Engineer: The target is the bacterial transcriptional regulator MraZ: MASFKGTYVYTLDPKNRFNIPAKMRNAFIPEDHDGVVLTRGFDQCIYVYSMTEWKKLEEKFRTLSIMDGNTRKLIRLISGNAHEYDLDKQGRVVIPHTLLGFAQIEKEILIIGMLNWIEVWNPKIYEEVHRNFDLEKTAEKMVSF

The starting minibinder is: MTPAERLEKAETYQQAIGFLLVGGERDFAREMYEEFLEEFRKSLKSDPAVQEVARRIERMLSR

Structure prediction before any mutation:
Amino acid sequence: MASFKGTYVYTLDPKNRFNIPAKMRNAFIPEDHDGVVLTRGFDQCIYVYSMTEWKKLEEKFRTLSIMDGNTRKLIRLISGNAHEYDLDKQGRVVIPHTLLGFAQIEKEILIIGMLNWIEVWNPKIYEEVHRNFDLEKTAEKMVSF
Amino acid sequence: MTPAERLEKAETYQQAIGFLLVGGERDFAREMYEEFLEEFRKSLKSDPAVQEVARRIERMLSR
């Protein structure tokens, strides 16, 4: 089971590649075959999974209680959102232009371990999302009184 | 089902709903949330971790 931890600031190279941080690369296993899956995140960010973690996620989705046909629709959407790549010998992965556009990434990126996956953000958008989240949590606590 | 397995399944619903929303499938995301609410009905009354998952899903759906 992968355990991706830590927060890193990197700059994309001219080919829109970044290195998976060494401590996160240590969580890859031979069964990953240096494969990764990139997807759009719910927030304007990119999710990165090792191949084995991606397969575990797919298995978990198959266990959900959903109506006939909904599992097939979910799988179809996942397949259309998934971008499979290999890490190169230096542990780099390219970010395709469609994901760069979605995440509004120019050059600077924030890389965050989320235990079972990795998130890649525009740092400005990350700050905006977390600033708004903190305000919402504070208001919810005050209202819950 | 253990509390840890229950939380994991609740979080799996959250992730699936996220994929549906990113894919533009808001009606299906809401339908899946209705299934979540029914499956976790008891836990939503007593388990703070599952309650937090529900709050996260509701924030996702409100956007």

Analyst: Every structure and effect on binding here is a computed prediction, presumably a reasonable guess, but not a measurement.

Engineer: The first step is E39V, in the binder's second helix. What does it do?

Analyst: E39 hydrogen-bonds to target S65. The substitution is predicted to be harmful, so the parent sequence stays. V39 finds no steady partner, and losing that bond probably outweighs new contacts from binder E25 to target K73 and binder F28 to target M67.

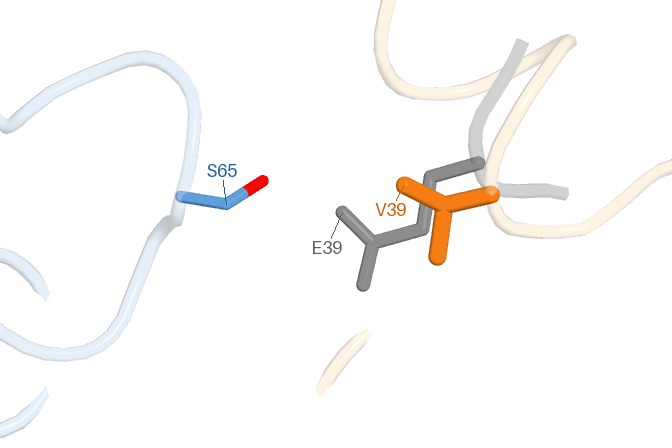
E39V beside target S65, with the old side chain gray, the new one orange and target residues blue. Only one of the repeated predictions is pictured each time, with dashes for its possible hydrogen bonds; only those that persist from model to model count as bonds in the text.

Engineer: What about E31V, in the same helix?

Analyst: E31 only grazes target N70. Predicted binding is sharply reduced, and the variant has no reliable placement on the target. So slight a contact doesn't explain the loss.

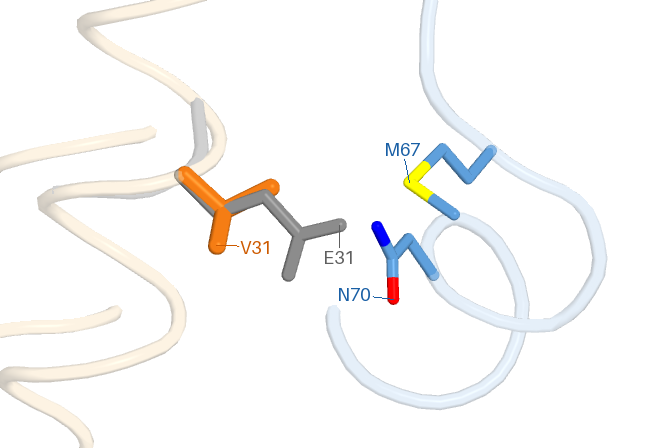
E31V overlaid on the parent's pose, with target M67 and N70.

Engineer: And F19Y+F28W?

Analyst: F19, in the first helix, sits among target T39, W54, L57, F61 and I78, while F28, in the second, rests against target K73. The pair ranks far worse, with no convincing complex. A hydroxyl may suit that greasy pocket poorly, or tryptophan may be too bulky; either could be responsible.

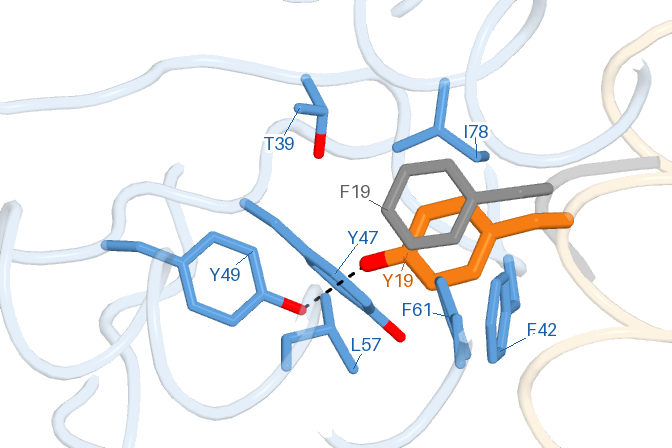
F19Y among target T39, F42, Y47, Y49, L57, F61 and I78.

Engineer: How does A16M fare, in the first helix?

Analyst: A16 touches target F61 and L74. This variant is expected to be a much weaker binder, and its position becomes uncertain. Methionine's long, unbranched shape may fit this spot badly.

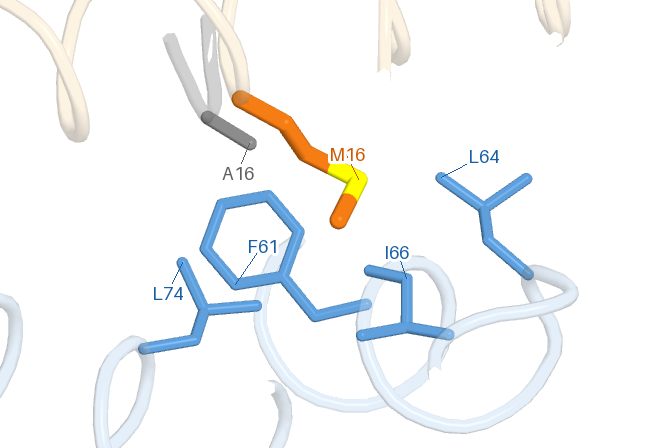
A16M with target F61, L64, I66 and L74.

Engineer: What happens with V22P?

Analyst: V22, late in the first helix, lies against target R40 and F42. Proline is predicted to be very damaging, leaving no dependable binding mode. It lacks a backbone amide hydrogen and may distort the helix end.

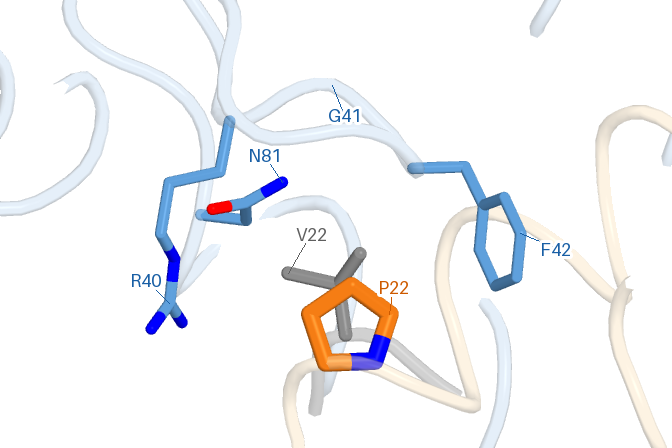
V22P overlaid on the parent's pose, with target R40, G41, F42 and N81.

Engineer: And M32E, in the second helix?

Analyst: M32 meets target L64, I66 and L74. The variant ranks far worse and cannot be placed with confidence. Burying a charge against those hydrocarbon side chains is probably costly.

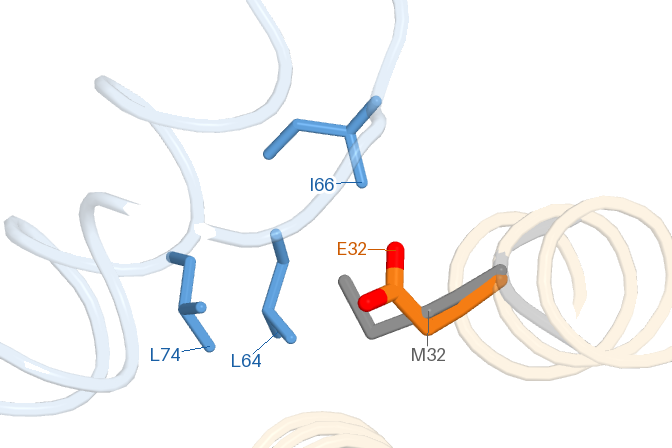
M32E overlaid on the parent's pose, with target L64, I66 and L74.

Engineer: What does F19L do?

Analyst: It replaces the ring nestled against target W54, L57 and F61. Predicted binding is greatly reduced, with no settled arrangement. Leucine is hydrophobic too, but probably cannot fill the pocket as a broad, flat ring does.

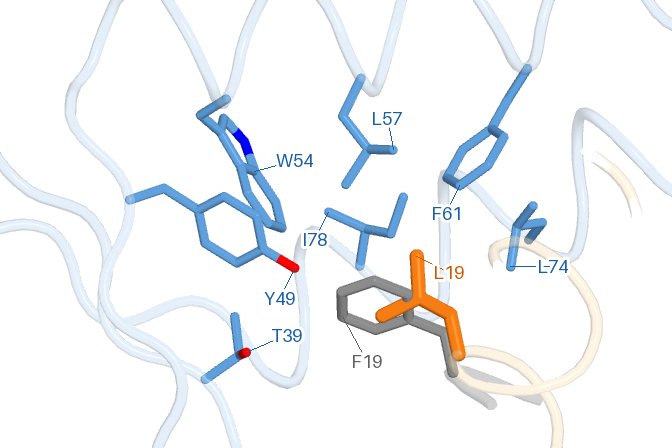
F19L among target T39, Y49, W54, L57, F61, L74 and I78.

Engineer: How about Y13V+F28I?

Analyst: Y13, in the first helix, touches target L64 and hydrogen-bonds to the S65 backbone; F28 contacts target K73. Together they are predicted to be harmless but no advance, so the parent sequence is still the start. V13 just brushes target L64 and I66, and I28 meets N70 and K73. Binder F19 loses target T39, and binder E39 loses S65. Bonds to S65 therefore seem dispensable in this combination.

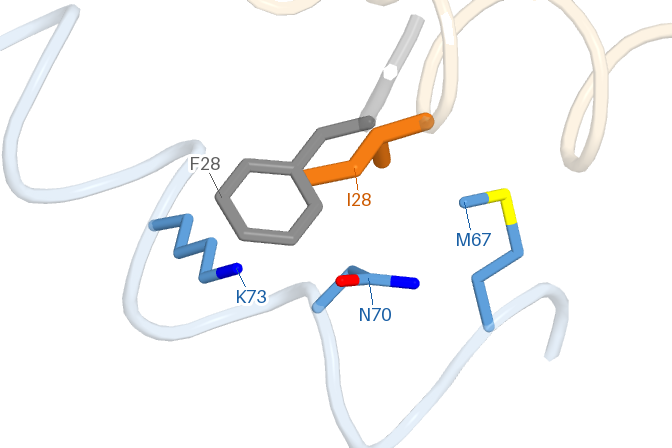
F28I with target M67, N70 and K73.

Engineer: And T12Q, in the first helix?

Analyst: T12 fits between target K60, F61 and L64. Glutamine is predicted to be very harmful, and no trustworthy complex emerges. A longer polar side chain may be hard to accommodate there.

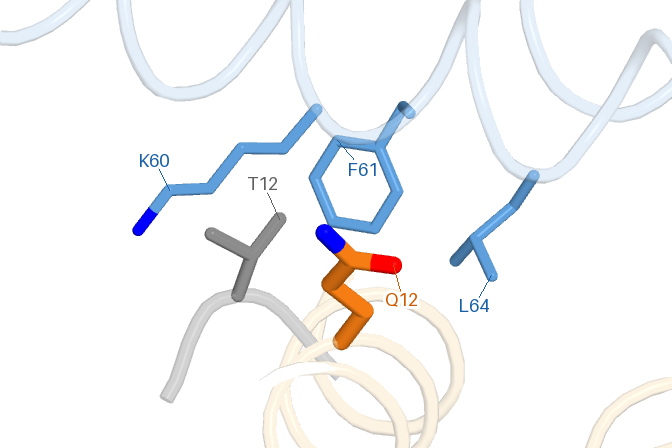
T12Q with target K60, F61 and L64.

Engineer: What about Q15M, a turn further along?

Analyst: Q15 leans on target F61. Predicted binding is improved, and Q15M enters the parent sequence. M15 reaches target F42 and L57 as well as F61, probably because a flexible nonpolar chain suits this patch better than an amide. Target F42 also trades binder L21 for F19, and binder E25 forms a salt bridge with target K73.

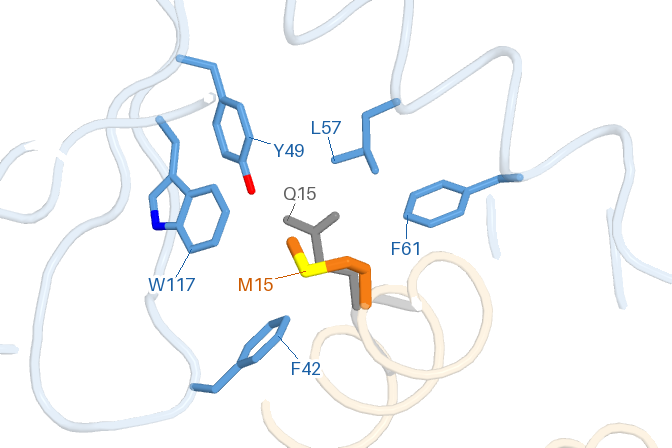
Q15M among target F42, Y49, L57, F61 and W117.

Engineer: How does A16T+L20T do?

Analyst: Both sit in the first helix and touch target L74, with A16 also meeting F61. The result is expected to be a far weaker binder, with no clear docking position. Threonine adds polarity to a greasy face and favors helices less, though neither substitution can be singled out.

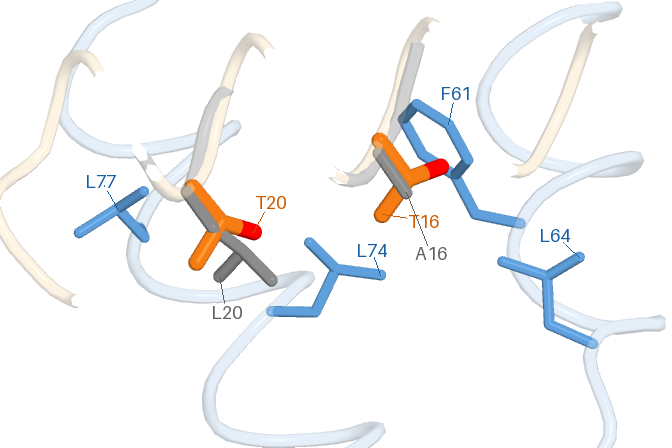
A16T+L20T overlaid on the parent's pose, with target F61, L64, L74 and L77.

Engineer: And A16S+R59E?

Analyst: A16 faces target F61 and L74, and R59, in the third helix, forms a salt bridge with target E140. This ranks far worse, again without a reliable placement. A buried hydroxyl, repulsion from E140, or both could be the cause.

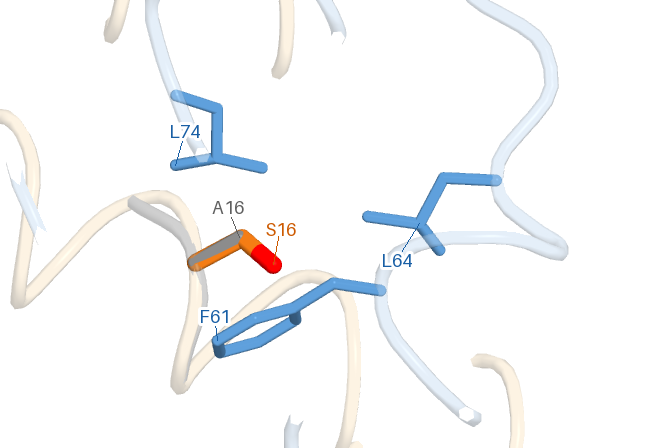
A16S overlaid on the parent's pose, with target F61, L64 and L74.

Engineer: What comes of E8D+M32V?

Analyst: E8, in the first helix, lies along target K60 and pairs with its charge; M32 now touches target L64 and I66. The combination is predicted to be advantageous, and both join the parent sequence. D8 keeps the salt bridge, while V32 only skims I66. Binder F19 gains target Y47 and Y49, and binder L20 gains L77, though binder E25 leaves K73. Shorter side chains may let the binder settle differently, but the credit cannot be divided.

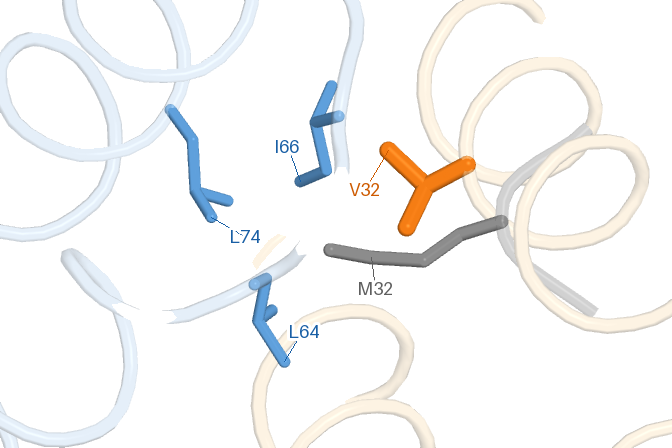
M32V with target L64, I66 and L74.

Engineer: What does F19L do in this parent sequence?

Analyst: The ring's target neighbors are now T39, F42, Y47, Y49, W54, L57, F61 and I78. Leucine is again predicted to be severely damaging, and the complex becomes uncertain. This aromatic pocket seems to need the ring.

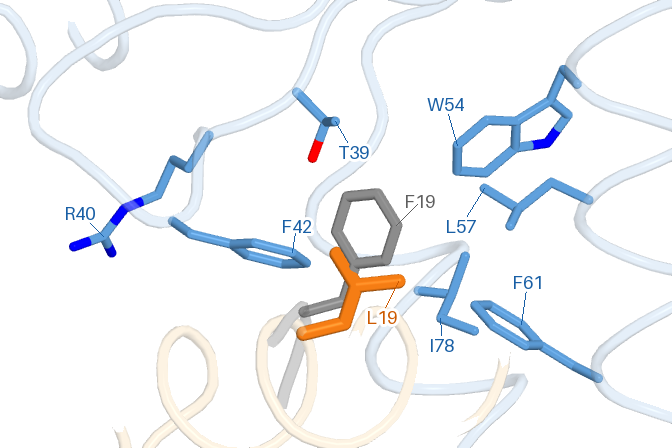
F19L among target T39, R40, F42, W54, L57, F61 and I78.

Engineer: And M60L, in the third helix?

Analyst: M60 rests on target F42. The substitution is predicted to be helpful and is carried forward. L60 touches the same ring, and binder V22 loses a backbone hydrogen bond to target R40. These contacts don't explain the gain.

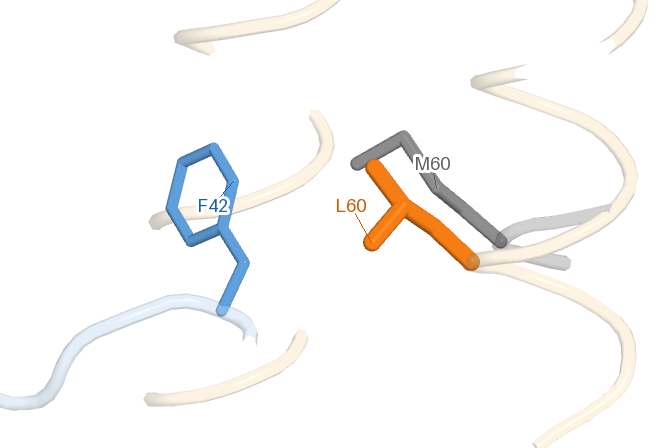
M60L beside target F42.

Engineer: How about F19L+F28M?

Analyst: F19 occupies the same pocket, and F28 now spans target N70, K73, L74 and L77. Predicted binding is heavily reduced, so neither is kept. L19 retains only target F42, F61 and I78, and M28 only L74 and L77. Binder M15 picks up target L57, but binder A16 and L20 lose L74, and V22 loses F42. Given the earlier steps, F19L may well be enough to explain the drop.

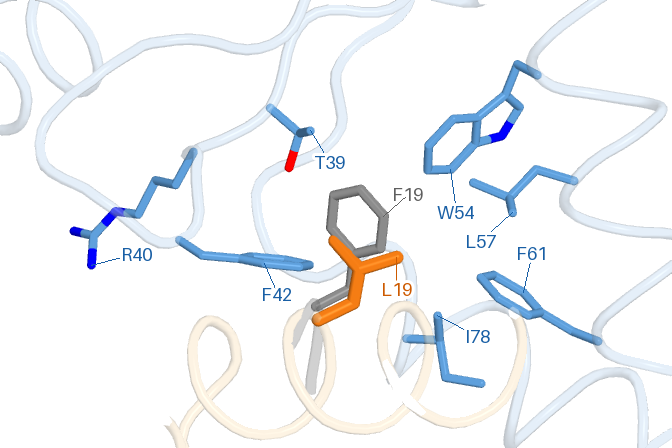
F19L with target T39, R40, F42, W54, L57, F61 and I78.

Engineer: What happens with A16L+E35D?

Analyst: A16 contacts target F61 and L74. E35, in the second helix, touches target I66 and M67 and hydrogen-bonds to N70. The variant is expected to be a stronger binder and becomes the parent sequence. L16 meets target F61 and M67, while D35 keeps only I66. Binder M15 gains target L57, E25 pairs with R76, F19 exchanges L57 and I78 for L77, and L20 leaves L74. Branched leucine may fit where methionine did not, but E35D and the changed background could also matter.

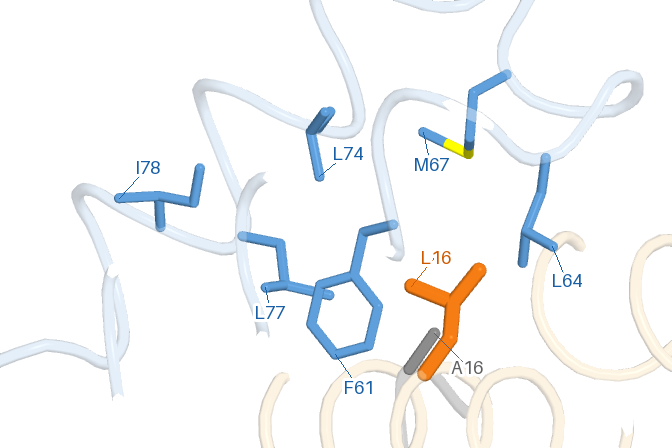
A16L among target F61, L64, M67, L74, L77 and I78.

Engineer: And L16D?

Analyst: L16 lies against target F61 and M67. Aspartate ranks far worse, with no credible binding mode, so leucine stays. A charge probably cannot make up for its lost water in these nonpolar surroundings.

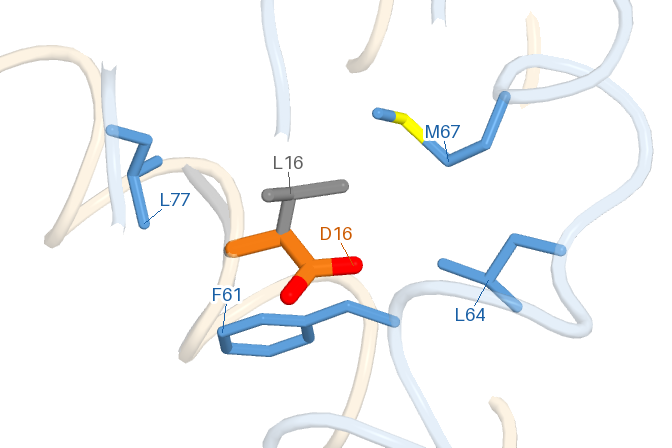
L16D overlaid on the parent's pose, with target F61, L64, M67 and L77.

Engineer: What about L60F?

Analyst: L60 touches target F42. Predicted binding is essentially unchanged, and the parent sequence keeps leucine. F60 meets the same residue, so a ring seems to add nothing here.

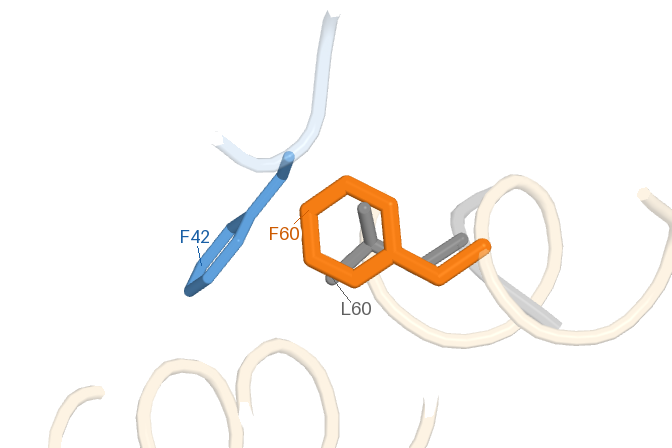
L60F beside target F42.

Engineer: Which design is best overall?

Analyst: It carries E8D+Q15M+A16L+M32V+E35D+M60L, has a confidently modelled interface and ranks far better than the start: MTPAERLDKAETYQMLIGFLLVGGERDFAREVYEDFLEEFRKSLKSDPAVQEVARRIERLLSR

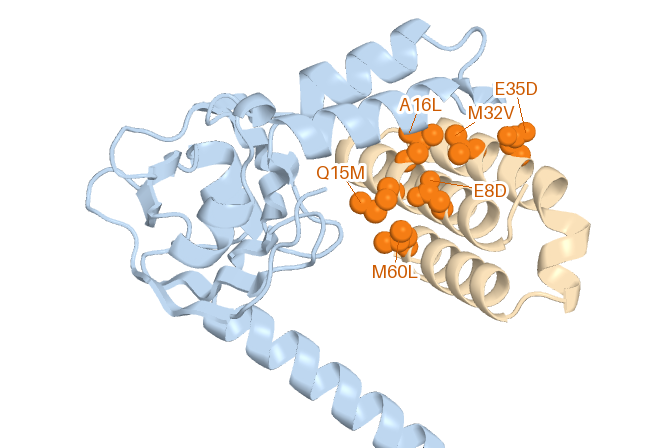
The final complex, with the target pale blue, the binder pale orange and side chains that differ from the start as orange spheres.

Engineer: What does this target want from a binder?

Analyst: The predictions favor a largely nonpolar face on the first helix, centered on phenylalanine at binder position 19, among target F42, Y47, Y49, W54 and F61. Around target F61, they favor compact threonine at 12, methionine at 15, and alanine or leucine at 16, with leucine in the best design. Binder V22 and a leucine or phenylalanine at 60 cover target F42, while a hydrophobic residue at 28 and a nonpolar one at 32 face the stretch from target I66 to K73. At the edges, binder D8, E25 and R63 pair with target K60, R76 and D43, though their individual value is untested.

The predictions disfavor leucine at binder position 19, acidic residues at 16 or 32, methionine at 16, glutamine at 12 and proline at 22. Hydroxyls at 16, 19 and 20 are suspect, but appear only alongside other substitutions. Valine at 31 or 39 also ranks worse, so even lightly engaged positions deserve care.